# Nanobody changes at the surface of a winged helix-turn-helix regulator

The binder covers a helical face bearing acidic and hydrophobic side chains, together with neighboring strands and a glycine-containing loop. This surface belongs to the target, a winged helix-turn-helix transcriptional regulator from Cyanobacteriota. All structures and outcomes here are computed predictions, untested by experiment.

Target: MTTISQQSQIKYPHKTIRRAEMALKCAPFRLKLFQEMRSRSVPLSQIANQTGVEKQHIVKPLSELKVENELVWLIQVGLLRREVDGQGITDSFRLTPLGRQLVAKWEAEKQEIPAPSWLTRIQCAIIRWFRLPF

Starting nanobody: EVQLVESGGGLVQAGGSLRLSCAASGRTFSIYYMGWFRQAPGKERTFVARIYWSDGGTYYADSVKGRFTISRDNAKNTVYLQMNSLKPEDTAIYYCAAIAYDYSDKRQQYWGQGTQVTVSS

Backbone model:
């Protein structure tokens, strides 16, 4: 049996990749958060509020509601998955295979996710709020 | 604040089905998601299923995946748990839970009183 394995990455549709990249660019999270999510599931409490700033996951404090809403969008575009503990109390977040591929590509090109232009923010809002095909 | 009322529990034979309901009432908070937990005698309460209000996304514990289905009725602020292919190990008190955010965006967790599900062999 011959494998395709010299390029063993999962191949995704172009529009899936594009939506996920736009969502990543427009998210209020720093690259370090996604790097940690590659190796472990990161709890919401380590992303929100002042704790999230101290851990360098976000630039300025964001409420749990705002962080959870933003993380849910990243789940909807296929970047993240939620993990719920056996008691259902703690929500934690980890990269999907698509997320791992995109983070790796981003690291190779840049050291940090650049702030999006105002035009890019409009484009993100259109994708997120006016077109919810997922 | 949010008040949760469960219904639909009871006794059923193994292999049977049961449908639980949980109606949410009250105002002042935005419900973010609702779900079900269960507690068997002498054991800790464990997650069963949840559904997010914004997009209808669902999540299940591995032990119930493929057998249980969570759904919602936004008009009635009600969540349902359809339990099929029931096994004796599903015997537990089933609790409805809701996560809502108050006006200060603080996360609040609400619980129902529980409804008994007993699966006999």
């Amino acid at each position: 049996m011959t494998t395709i394995s010299q390029q063993s990455q999962i191949k995704y549709p172009h529009k899936t990749i594009r939506r996920a990249e736009m969502a990543l660019k427009c998210a209020p999270f720093r690259l370090k958060l996604f790097q940690e999510m590659r190796s472990r599931s990161v709890p919401l409490s380590q992303i929100a509020n002042q704790t999230g700033v101290e851990k360098q996951h976000i630039v300025k404090p964001l409420s749990e509601l705002k962080v959870e809403n933003e993380l849910v969008w990243l789940i909807q575009v296929g970047l993240l998955r939620r993990e719920v503990d056996g008691q259902g109390i703690t929500d934690s977040f980890r990269l999907t295979p698509l997320g791992r591929q995109l983070v790796a590509k981003w690291e190779a090109e840049k050291q940090e996710i650049p702030a999006p232009s105002w035009l890019t923010r409009i484009q993100c809002a259109i994708i997120r709020w006016f077109r919810l095909p997922f | 604040e949010v008040q949760l009322v469960e219904s639909g529990g009871g006794l059923v034979q193994a292999g049977g089905s049961l449908r639980l309901s949980c109606a949410a009432s009250g105002r002042t908070f935005s419900i973010y998601y609702m779900g079900w937990f269960r507690q068997a005698p002498g054991k800790e309460r464990t997650f069963v299923a949840r559904i997010y209000w914004s997009d209808g996304g669902t999540y299940y514990a591995d032990s119930v995946k493929g057998r249980f289905t969570i759904s919602r009725d936004n008009a009635k602020n009600t969540v349902y748990l359809q339990m099929n292919s029931l096994k004796p190990e599903d015997t537990a008190i089933y609790y409805c839970a809701a996560i809502a955010y108050d006006y200060s965006d603080k996360r609040q967790q609400y619980w129902g009183q529980g409804t008994q599900v007993t699966v006999s062999s």

Numbering is sequential along each chain, not an antibody scheme. Each round changes the parent sequence, the best binder so far.

## CDR contacts with the helix and strands

Round 1 changes tyrosine 32 to tryptophan, tyrosine 52 to phenylalanine, tyrosine 59 to methionine and tyrosine 101 to glutamine. The binder is predicted to lose affinity. In the parent sequence, Tyr32 (CDR1) and Tyr101 (CDR3) meet the target helix at Glu68, while Tyr52 and Tyr59 (CDR2) rest against target Arg82. The variant cannot be placed reliably, and no single change can be blamed.

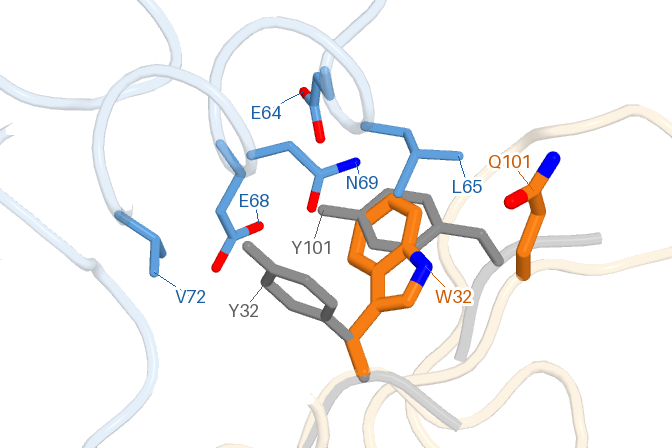
Tyrosine 32 to tryptophan and tyrosine 101 to glutamine on the parent's pose near target Glu68, with old side chains gray, new ones orange and target residues blue. Only one of the repeated predictions is pictured each time, with dashes for its possible hydrogen bonds; the discussion ignores those that don't recur across predictions.

Round 2 changes tyrosine 101 to phenylalanine. The predicted binding outlook is neutral, and tyrosine stays. The ring still lies against target Glu64 and Leu65, so the lost hydrogen bond to Glu68 appears dispensable.

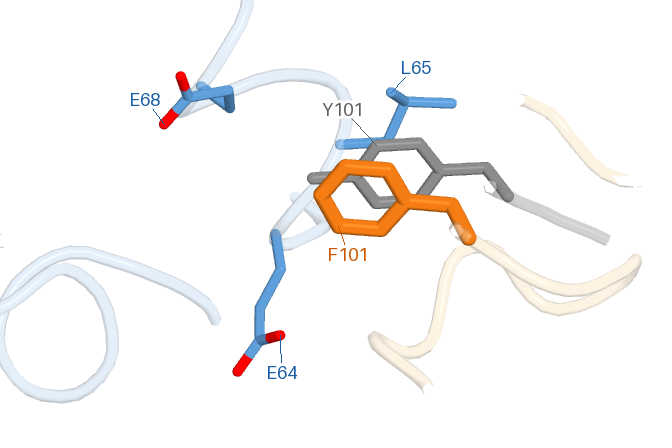
Tyrosine 101 to phenylalanine beside target Glu64, Leu65 and Glu68.

Round 3, tyrosine 52 to phenylalanine with aspartate 105 to glycine, is a predicted setback. The original residues touch target Arg82 and Leu65, respectively, and the variant's position is uncertain. Either the missing hydroxyl or a more flexible CDR3 could be responsible.

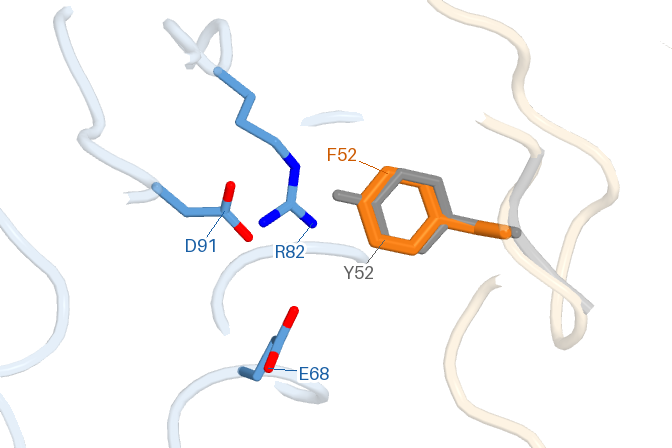
Tyrosine 52 to phenylalanine on the parent's pose near target Arg82 and Asp91.

After round 4, tyrosine 32 to glycine and tyrosine 101 to histidine, affinity is expected to fall. No dependable pose emerges. Removing the ring against target Glu68 and shrinking the one against Glu64 and Leu65 probably leaves the helix poorly covered.

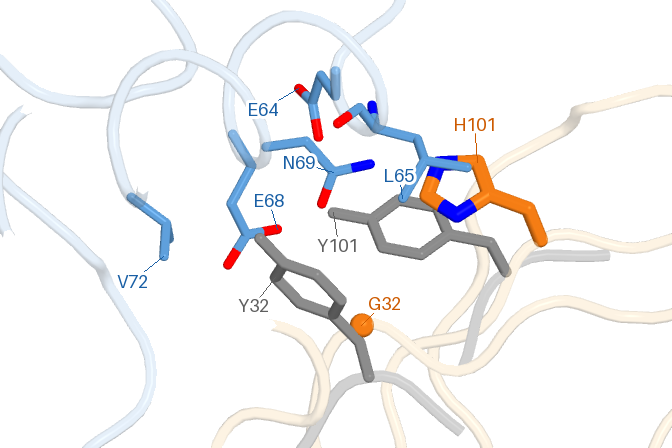
Tyrosine 32 to glycine and tyrosine 101 to histidine near target Leu65 and Glu68.

Round 5 changes tyrosine 32 to phenylalanine and tyrosines 33 and 52 to lysine. The modelled outlook is negative, with no settled pose. Binder Tyr33 only grazes target Asp91, but Tyr52 lies against target Arg82, whose positive charge might repel a lysine.

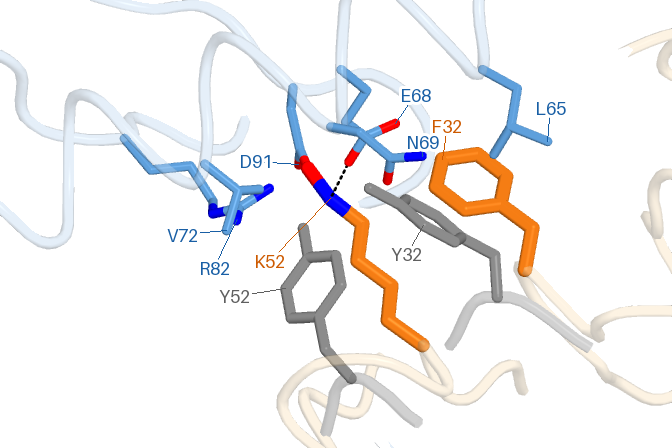
Tyrosine 32 to phenylalanine and tyrosine 52 to lysine near target Glu68 and Arg82.

Round 6 combines tyrosine 52 to tryptophan, tyrosine 101 to leucine and aspartate 105 to tryptophan, for a computed setback. The bulky tryptophans may crowd target Arg82 and Leu65, though there is no trustworthy pose to confirm this.

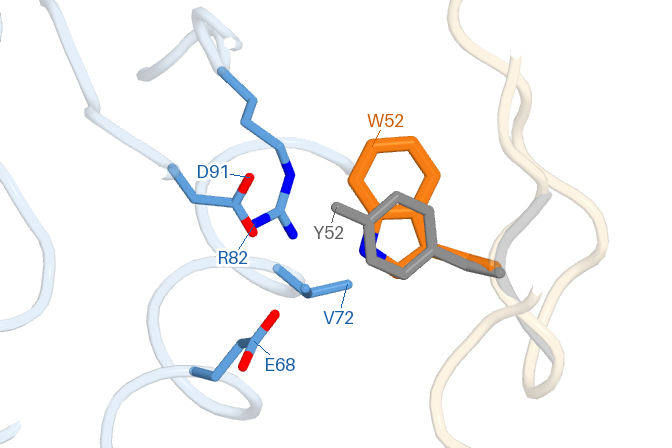
Tyrosine 52 to tryptophan on the parent's pose near target Arg82 and Asp91.

## The base of CDR2 and surrounding contacts

After round 7, arginine 50 to asparagine, the binder is predicted to gain affinity, and the variant becomes the parent sequence. Arg50 touches target Val84, hydrogen-bonds to the Gly88 backbone and forms a salt bridge with Asp91, whereas the asparagine merely brushes Val84. Binder Tyr32 gains contact with target Leu65. The salt bridge appears unnecessary, but the contacts do not clearly explain the gain.

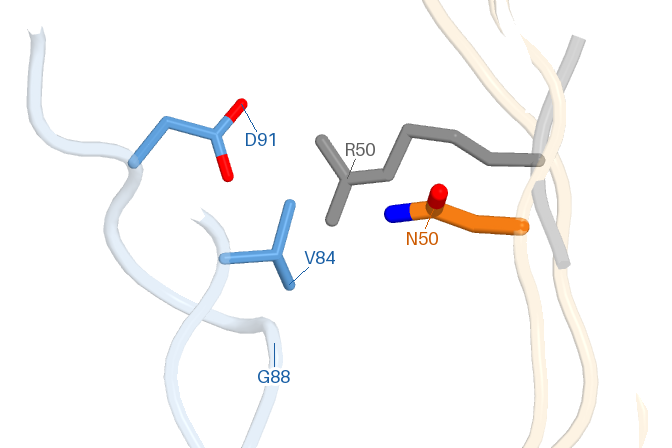
Arginine 50 to asparagine beside target Val84, Gly88 and Asp91.

Round 8 changes tyrosines 52 and 59 to aspartate, aspartate 55 to threonine and tyrosine 101 to histidine. The predicted outlook is strongly negative, and the pose is unresolved. In the parent sequence, Tyr52 now hydrogen-bonds to target Asp91, and Tyr59 covers target Arg82 and Val84. The aspartates give up ring packing, and one may repel Asp91.

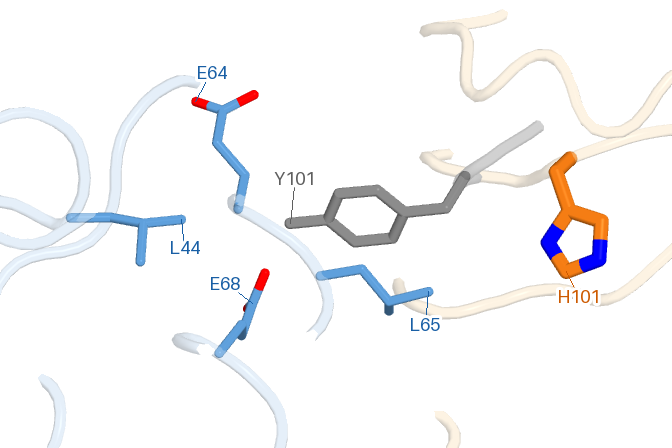
Tyrosine 101 to histidine on the parent's pose near target Glu64, Leu65 and Glu68.

Round 9, tyrosine 32 to phenylalanine, tyrosine 52 to threonine and tyrosine 59 to arginine, is computed to be neutral and is not kept. Phe32 stays on the helix without the hydrogen bond to target Asn69, and Thr52 loses target Arg82 and Asp91. New hydrogen bonds may compensate, from Arg59 to the target's Arg82 backbone and from binder Tyr33 to target Glu68.

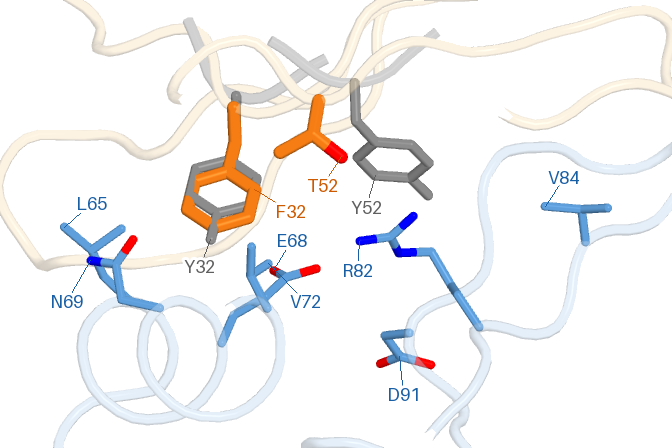
Tyrosine 32 to phenylalanine and tyrosine 52 to threonine near target Asn69, Arg82 and Asp91.

After round 10, tyrosine 59 to aspartate, tyrosine 101 to threonine and aspartate 105 to glutamate, a large affinity loss is predicted. No reliable complex forms in the model. Two interface rings disappear, and the longer glutamate may disturb the hydrogen bond that Asp105 makes to target Ser63.

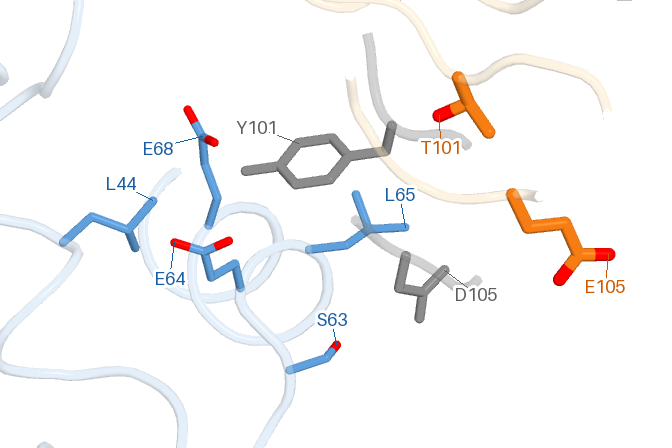
Aspartate 105 to glutamate and tyrosine 101 to threonine on the parent's pose near target Ser63 and Leu65.

Round 11 changes tyrosine 52 to valine, tyrosine 59 to proline and glutamine 109 to valine. The computed outlook is strongly negative, with placement uncertain. Gln109 scarcely reaches target Ile89, so likelier causes are lost ring packing on target Arg82 or backbone distortion by proline.

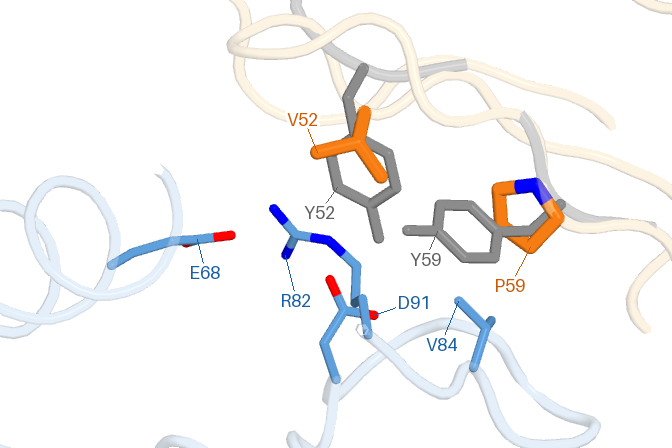
Tyrosine 52 to valine and tyrosine 59 to proline on the parent's pose near target Arg82 and Val84.

## The CDR2 tip

Round 12 combines serine 54 to arginine, aspartate 55 to isoleucine, glycine 57 to aspartate and tyrosine 59 to alanine. It is a predicted improvement and is carried forward. Where serine hardly reaches the helix, Arg54 forms a salt bridge with target Glu68, hydrogen-bonds to Asn69 and rests on Val72. Binder Ile55 skims target Val72, Ile75 and Gln76, a partly hydrophobic patch that may suit it better than aspartate. Binder Asp57 grazes target Ile89, and position 59 trades target Arg82 and Val84 for Gly88.

The pose also shifts, moving binder Tyr32 from target Leu65, Asn69 and Val72 to Leu44 and hydrogen bonds with Arg82 and Asp91. No one change can take the credit.

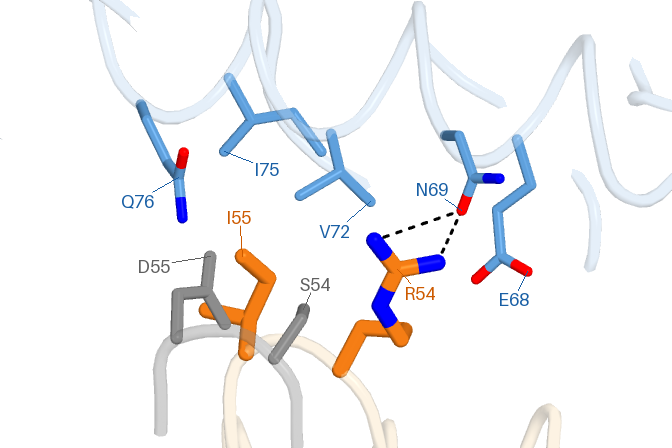
Serine 54 to arginine and aspartate 55 to isoleucine beside target Glu68, Asn69, Val72 and Ile75.

## Around target Leu65 and Glu68

After round 13, tyrosine 101 to methionine, predicted affinity drops sharply. Tyrosine lies across target Glu64, Leu65 and Glu68, while the variant finds no convincing pose. Since phenylalanine is tolerated in an earlier parent, the flat ring probably matters more than hydrophobicity alone.

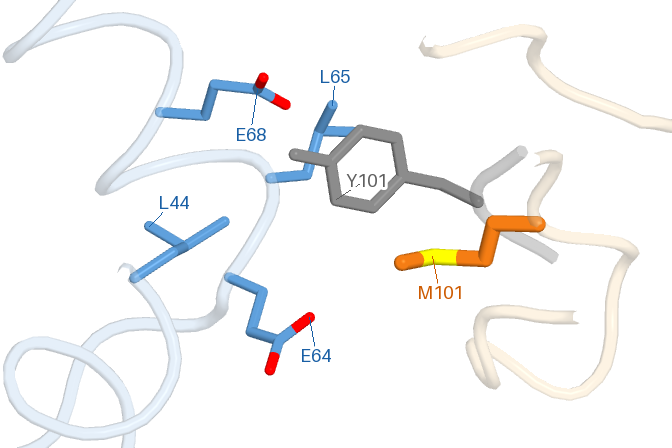
Tyrosine 101 to methionine near target Glu64, Leu65 and Glu68.

Round 14 changes serine 30 to histidine and tyrosine 103 to aspartate. The modelled outlook is positive, and both are kept. His30 settles against target Leu65, which serine only brushes, and binder Ala59 gains contact with target Ile89. The added packing may help. Position 103 has no stable target contact before or after, though an indirect effect is possible.

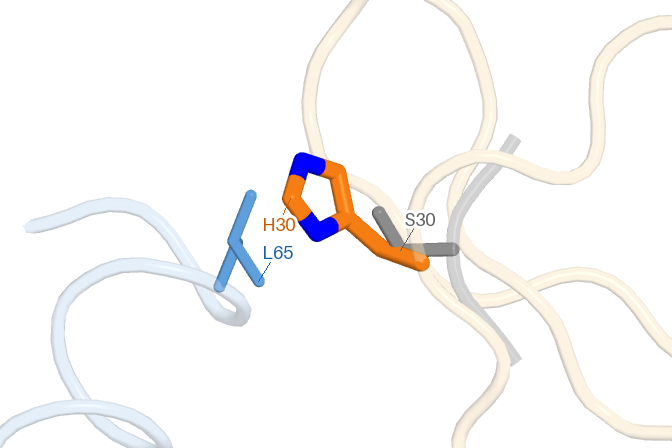
Serine 30 to histidine beside target Leu65.

Round 15, asparagine 50 to arginine, arginine 54 to lysine and isoleucine 99 to valine, is a predicted improvement and is retained. Lys54 preserves the contacts with target Glu68, Asn69 and Val72. Arg50 hydrogen-bonds to the target backbone at Gly88 rather than Ile89, without its original salt bridge, and position 99 remains off the interface. Binder Tyr32 and Tyr52 gain contacts with target Asp91, while binder Tyr33 loses target Arg82 and Ile89. Arginine may fit position 50 better in the shifted pose, but its contribution is not isolated.

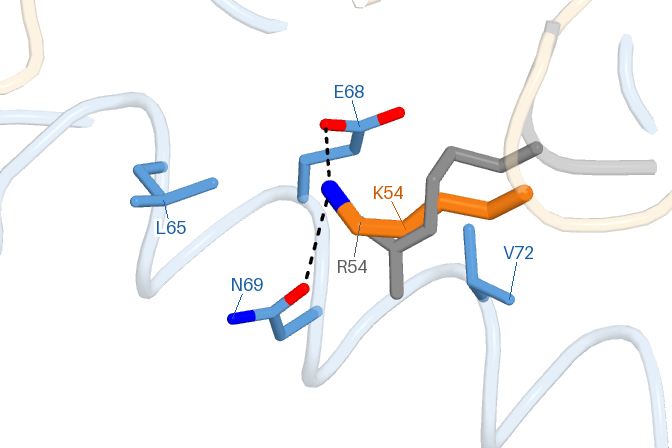
Arginine 54 to lysine beside target Glu68, Asn69 and Val72.

## The whole interface

The round 15 design is the best overall, with a confidently modelled interface and predicted binding far better than the start's.

Final nanobody: EVQLVESGGGLVQAGGSLRLSCAASGRTFHIYYMGWFRQAPGKERTFVARIYWKIGDTAYADSVKGRFTISRDNAKNTVYLQMNSLKPEDTAIYYCAAVAYDDSDKRQQYWGQGTQVTVSS

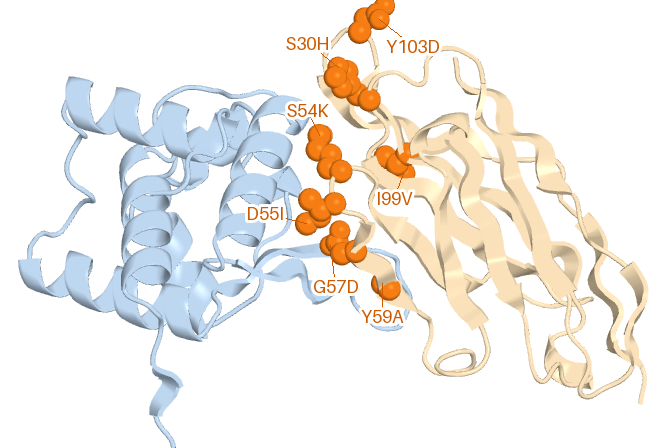
The final complex, with the target pale blue, the binder pale orange and side chains that differ from the start as orange spheres.

Along the target helix, the predictions favor tyrosine or phenylalanine at binder position 101. With support only from combined changes, they also favor a long positive side chain at 54 facing target Glu68, histidine at 30 against target Leu65 and isoleucine at 55 against target Val72 and Ile75. Binder Asp105 contacts target Ser63 and Leu65, and binder Arg107, never varied, pairs with target Glu64.

On the strands, the favored design directs Tyr32 and Tyr52 toward target Arg82 and Asp91, pairs its Asp57 with target Arg82 and fits its small Ala59 against target Val84. Binder Phe47 and Arg50 meet the target loop at Gly88, though the preference at 50 seems to depend on context.

The predictions disfavor methionine at 101, and changes that remove several interface tyrosines without supplying new contacts.